# Mutations in a minibinder against an Acidobacteriota phosphatase-domain protein

The target was the tyrosine specific protein phosphatases domain-containing protein from Acidobacteriota bacterium.

Target sequence: MSARWRFQGSSRAGRFLYSNRVRWENNGHACVYRAGRPVTKIWERLYLGSLKDAVQLARSNPRRIATVISLCRQKAVPRAPKIIYIQIPIPDAAPISAQKLEDILYAIAIGVRRGSVLVHCREGMNRSPILVAAWMDRSGYAEIDKALSEIAKLRDLAPSRALLTSVRDLLRE

Starting minibinder sequence: MSAEVFPILDPVEENGGKYPYTMYIFVYGAEEPIRIFLHKDGGYTVITEEGEKDFDEDTTFDDVLENALEFADKILS

All structures were predicted, and all effects on binding were computed from them rather than measured.

## Tyrosine 28 to proline and glycine 29 to aspartate

Both mutations lay in a binder loop, where Tyr28 rested against target Ala80 and Pro81 and Gly29 made no lasting contact. Predicted affinity was essentially unchanged, and the starting sequence remained the working design. The binder shifted, bringing Pro28 against target Pro81, Lys82 and Ile83, which suggested that this site did not require an aromatic ring.

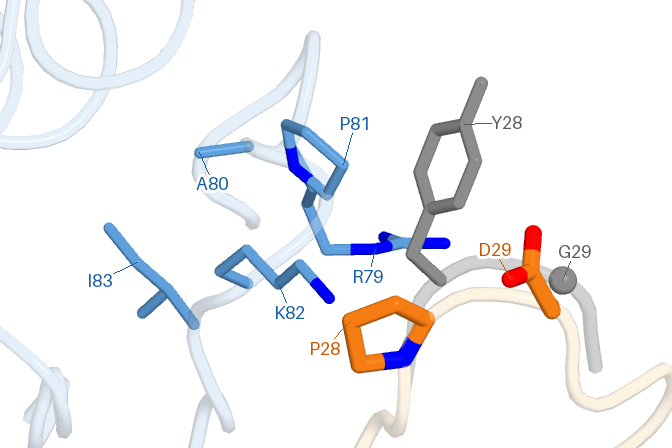
Tyrosine 28 to proline and glycine 29 to aspartate beside target Arg79 through Ile83, with old side chains gray, new ones orange and target residues blue. Throughout, dashed lines are the polar contacts of just the one model drawn; a bond that most other predictions lack is treated as absent in the text.

## Phenylalanine 26 to lysine and glutamate 52 to leucine

Phe26, in the binder's first strand, touched target Lys75, Arg79, Tyr85 and Gln87 and paired with the Tyr85 backbone. Binder Glu52 had no regular partner on the target. By the model, this design was far less likely to bind, and it was discarded. No reliable complex emerged. A lysine could have been repelled by target Lys75 and Arg79, although neither mutation was tested alone.

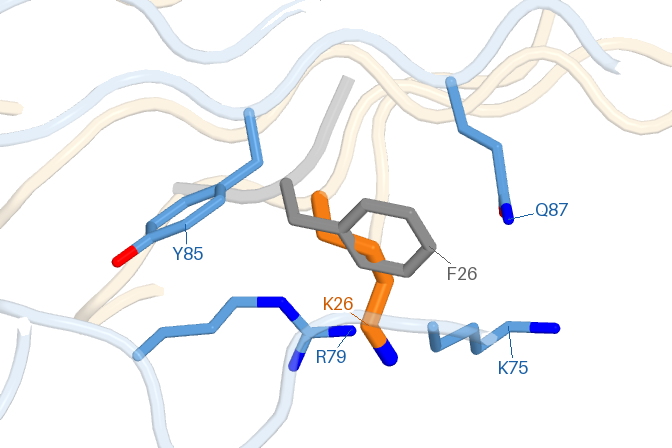
Phenylalanine 26 to lysine, overlaid on the earlier pose, with target Lys75, Arg79, Tyr85 and Gln87.

## Tyrosine 28 to lysine and aspartate 62 to glutamate

Binder Tyr28 met target Ala80 and Pro81, while Asp62, in the binder's helix, lay against target Tyr106. Predicted affinity rose, and this became the working design. In a shifted pose, Lys28 also reached target Arg79, and Glu62 formed a salt bridge with target Arg113. Glutamate's extra methylene plausibly supplied the reach, but the gain belonged to the pair.

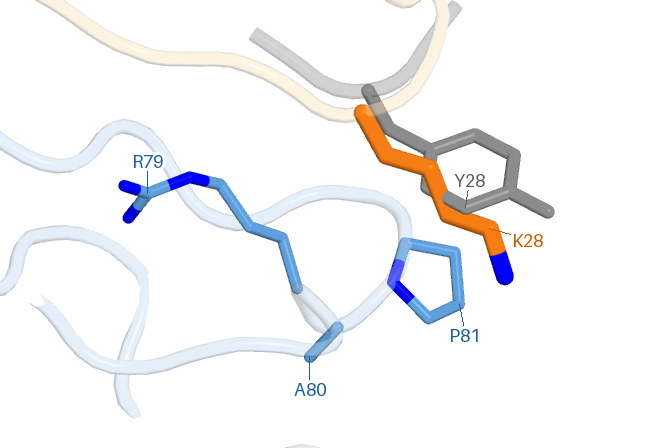
Tyrosine 28 to lysine beside target Arg79, Ala80 and Pro81.

## Isoleucine 25 to tyrosine and valine 27 to threonine

Binder Ile25 only grazed target Ile84, Tyr85 and Ile86, and binder Val27 leaned on Ile84. The design was expected to be a much weaker binder and was dropped. It could not be placed with confidence. Tyrosine may have crowded the paired strands, or threonine's hydroxyl may have suited the nonpolar target Ile84 poorly.

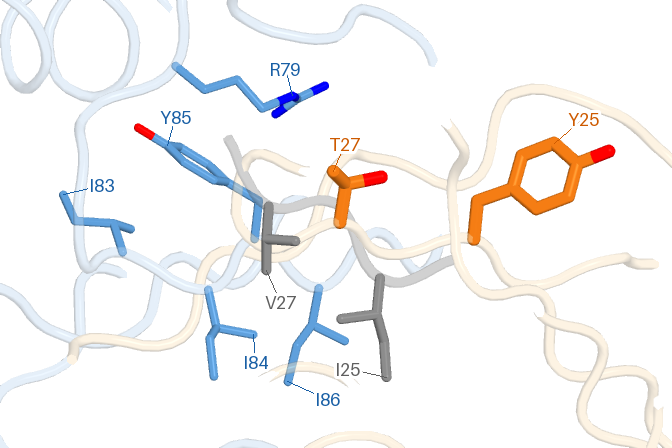
Isoleucine 25 to tyrosine and valine 27 to threonine, overlaid on the earlier pose, with target Arg79 and Ile83 through Ile86.

## Lysine 28 to proline

Binder Lys28 ran along target Arg79, Ala80 and Pro81. With proline in its place, predicted affinity held about level, so the working design kept lysine. Pro28 again met target Pro81, Lys82 and Ile83, apparently trading one set of loop contacts for another of similar worth.

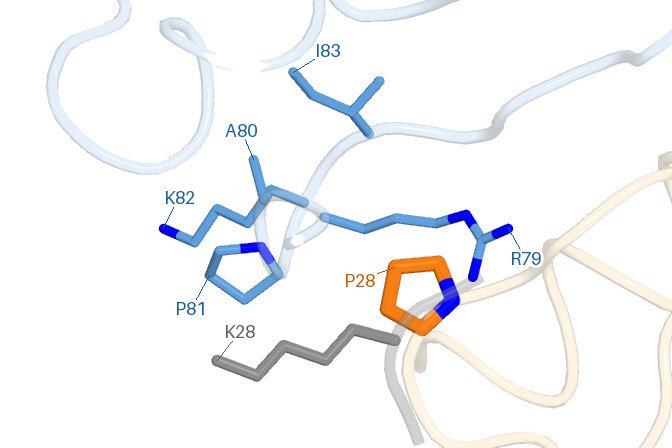
Lysine 28 to proline beside target Arg79 through Ile83.

## Lysine 28 to glutamate and phenylalanine 61 to alanine

This design reversed the binder's charge beside target Arg79, Ala80 and Pro81 and removed a ring that touched target Asp103 and Tyr106. The mutations were predicted to stabilize the complex, and both were carried forward. Glu28 retained only target Pro81, whereas Ala61 kept both of the ring's partners. A methyl group may have let the binder and target helices fit together more easily, though this design did not separate the two effects.

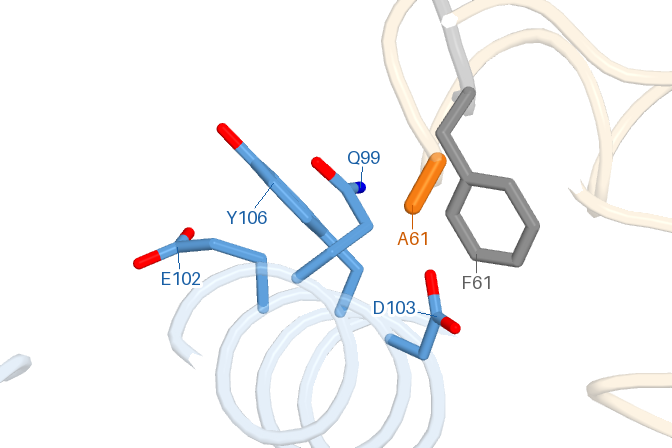
Phenylalanine 61 to alanine beside target Gln99, Glu102, Asp103 and Tyr106.

## Leucine 69 to glutamine

Leu69, in the binder's helix, lay against target Ile84 and Arg114. Predicted affinity fell steeply with glutamine, and leucine was retained. No dependable binding arrangement was found. Glutamine is similar in size, so the likely cost was placing a polar amide against the hydrophobic surface around target Ile84.

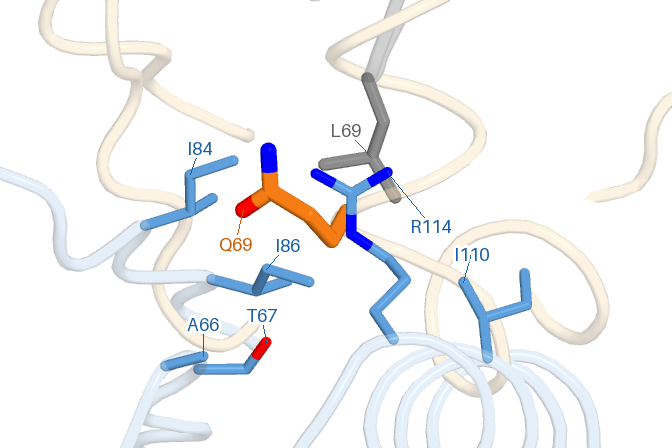
Leucine 69 to glutamine, overlaid on the earlier pose, with target Ile84, Ile86, Ile110 and Arg114.

## Leucine 38 to valine

Leu38, in the binder's second strand, contacted target Gln99. Shortening it to valine was expected to enhance affinity, and the mutation entered the working design. Val38 only brushed target Gln99 and Asp103, but binder Tyr21 gained hydrogen bonds to the backbone of target Gln99 and Lys100. The smaller side chain probably allowed this tyrosine to settle against the target helix.

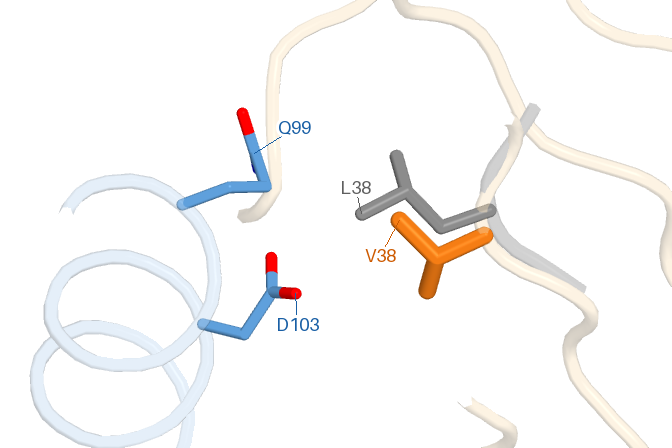
Leucine 38 to valine beside target Gln99 and Asp103.

## Aspartate 10 to tyrosine and methionine 23 to arginine

Binder Asp10 made no persistent contact, while Met23 sat against target Ile88 and Asp103. The pair was predicted to destabilize the complex severely and was rejected. The model found no convincing pose. Despite the nearby target Asp103, arginine may have been too bulky and charged for a site bordered by Ile88; an effect of binder Tyr10 could not be excluded.

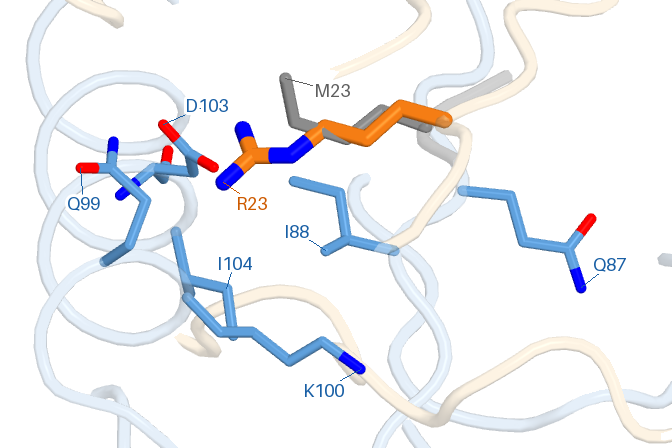
Methionine 23 to arginine, overlaid on the earlier pose, with target Ile88, Lys100, Asp103 and Ile104.

## Valine 12 to methionine

Val12 occupied a binder loop without engaging the target consistently. Methionine left predicted affinity much as it was and was not adopted. It found no stable partner either, as might be expected for a position outside the interface.

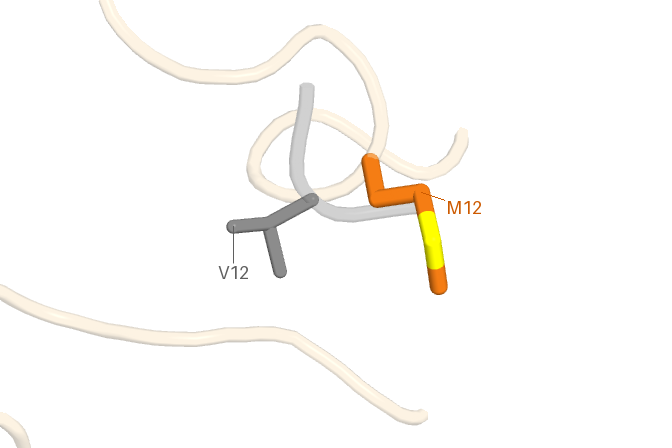
Valine 12 to methionine, with no target residue near enough to draw.

## Phenylalanine 6 to serine and threonine 22 to tyrosine

Binder Phe6 nestled against target Leu51, Val55 and Gln74, while Thr22 skimmed target Gln87 and Pro89. The design was less likely to bind, by the model, and was set aside. Both new residues made only marginal contact, and binder Pro7 and Leu9 lost their backbone hydrogen bonds to target Lys75 and Arg73, respectively. Removing the ring may have released the loop, although Tyr22 could also have contributed.

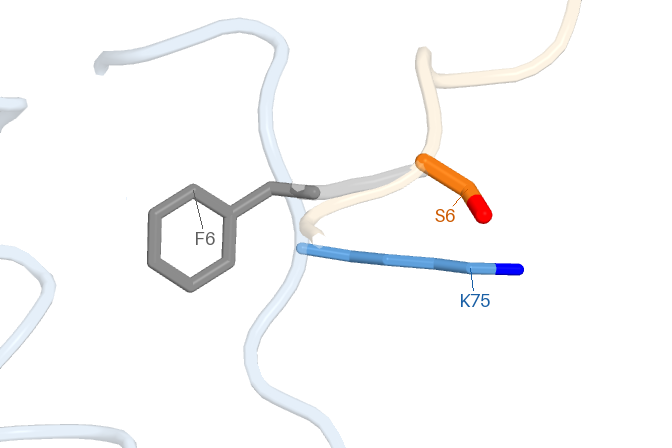
Phenylalanine 6 to serine near target Lys75, with the old binder overlaid on the new pose.

## Glutamate 4 to methionine and tyrosine 21 to lysine

Binder Glu4 formed a salt bridge with target Lys52. Binder Tyr21 hydrogen-bonded to target Asp103 and the backbone of Gln99 and Lys100. The mutations were expected to reduce affinity greatly, and neither was kept. The binder's placement became uncertain. Methionine could not preserve the charge pair, and lysine probably could not replace tyrosine's rigidly held hydroxyl; either loss might have been responsible.

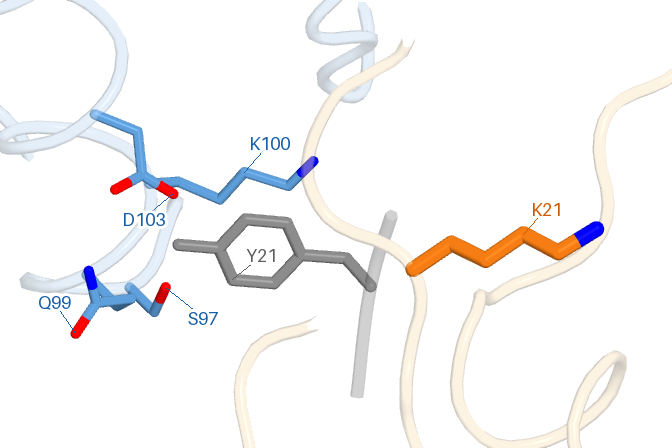
Tyrosine 21 to lysine with target Ser97, Gln99, Lys100 and Asp103.

## Leucine 9 to lysine and tyrosine 24 to glutamine

Binder Leu9 touched target Lys75, Gln87 and Pro89 and paired with the Arg73 backbone, while binder Tyr24 paired with the backbone of target Gln87. Predicted affinity fell, and the working design stood. Gln24 added a hydrogen bond to target Gln87, but Lys9 disengaged and binder Phe6 lost its contacts. Repulsion from target Arg73 and Lys75 may have displaced the loop, as may the loss of the tyrosine ring.

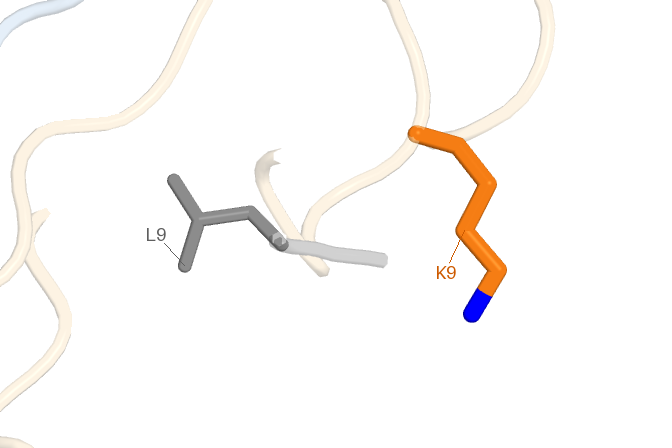
Leucine 9 to lysine, with the old binder overlaid on the new pose and no target residue near enough to draw.

## Tyrosine 24 to leucine

Binder Tyr24, whose steady link to the target was its backbone pairing with Gln87, was here mutated alone. The design was expected to be a weaker binder and was not retained. Leu24 preserved the pairing, yet binder Phe6 again left target Leu51, Val55 and Gln74. Since both replacements of Tyr24 accompanied this loss, its ring may have supported the binder's N-terminal loop.

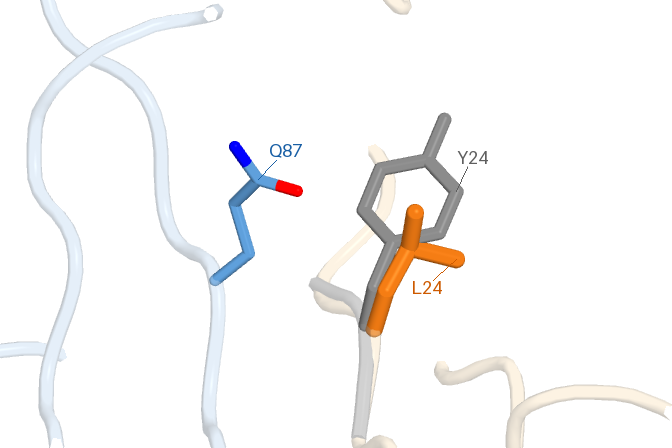
Tyrosine 24 to leucine beside target Gln87.

## Proline 11 to aspartate and threonine 22 to isoleucine

Binder Pro11 had no sustained contact, and Thr22 lay at the fringe of target Gln87 and Pro89. Predicted affinity rose, and both mutations joined the working design. Neither residue acquired a new partner, although binder Pro7 gained packing against target Lys75. Isoleucine generally suits a strand, but the contacts did not clearly explain the gain.

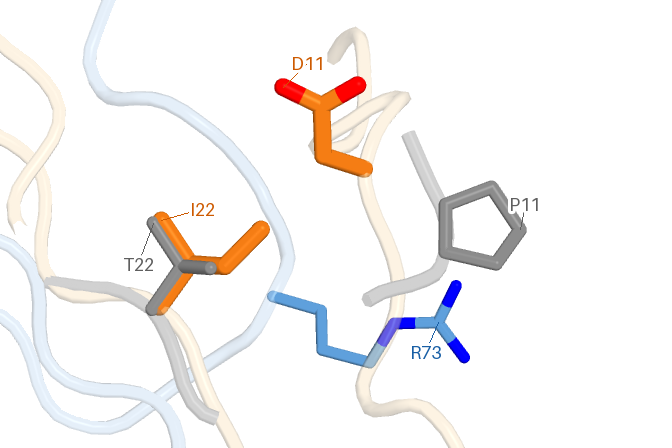
Threonine 22 to isoleucine and proline 11 to aspartate, with target Arg73.

## Alanine 61 to phenylalanine

This mutation restored the original ring where binder Ala61 faced target Asp103 and Tyr106. It was predicted to destabilize the complex, so alanine stayed. Phe61 touched the same residues, but binder Tyr21 lost its hydrogen bonds to the backbone of target Gln99 and Lys100. This isolated a predicted preference for alanine, perhaps because the ring hindered close approach to the target helix.

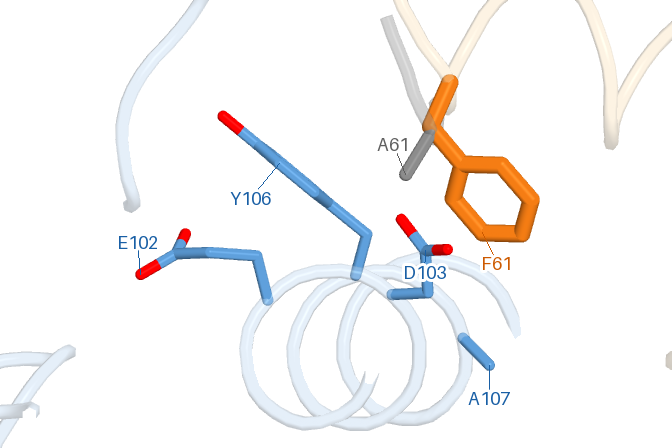
Alanine 61 to phenylalanine beside target Glu102, Asp103, Tyr106 and Ala107.

## The final design and what the predictions favored

The best design combined proline 11 to aspartate, threonine 22 to isoleucine, tyrosine 28 to glutamate, leucine 38 to valine, phenylalanine 61 to alanine and aspartate 62 to glutamate. Its interface was confidently modelled, and it was expected to be a far stronger binder than the starting design.

Final sequence: MSAEVFPILDDVEENGGKYPYIMYIFVEGAEEPIRIFVHKDGGYTVITEEGEKDFDEDTTAEDVLENALEFADKILS

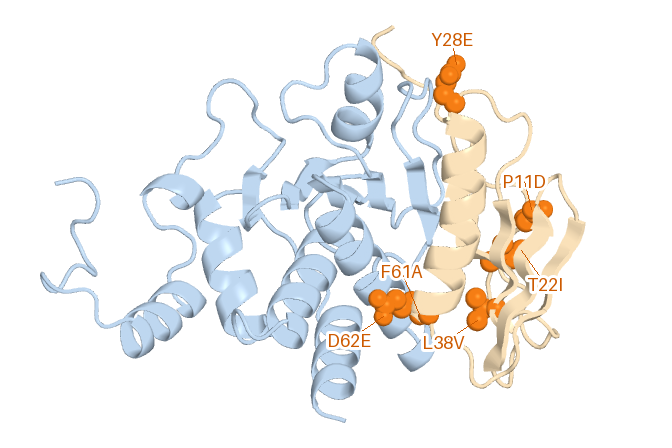
The final complex, with the target pale blue, the binder pale orange and side chains that differ from the start as orange spheres.

The predictions favored a binder strand paired with the backbone of target Tyr85 and Gln87. It carried aromatic Phe26 beside target Lys75 and Arg79, with nonpolar Met23 on target Ile88 and, just past the strand, Val27 on target Ile84. In the binder's N-terminal loop, they favored hydrophobic Phe6 against target Leu51 and Val55 and Leu9 against target Pro89, apparently supported by the ring of binder Tyr24.

On the binder's helix, the preferred arrangement set nonpolar Leu65 against target Ala107 and Ile110 and Leu69 against target Ile84. Acidic Glu62, Glu66 and Asp73 bordered this face and formed salt bridges with target Arg113 or Arg114. Smaller side chains at binder positions 38 and 61 were favored, probably because they let Tyr21 hydrogen-bond to the target helix backbone. Binder position 28 accepted varied chemistry, and position 12 tolerated methionine.

The predictions disfavored a polar amide at binder position 69, a bulky ring at 61 and loss of the ring at 24. Less certainly, because the evidence came from paired mutations, they also argued against positive charge at 9, 21, 23 or 26, more polar residues at 6, 25 or 27, and loss of the acid at 4.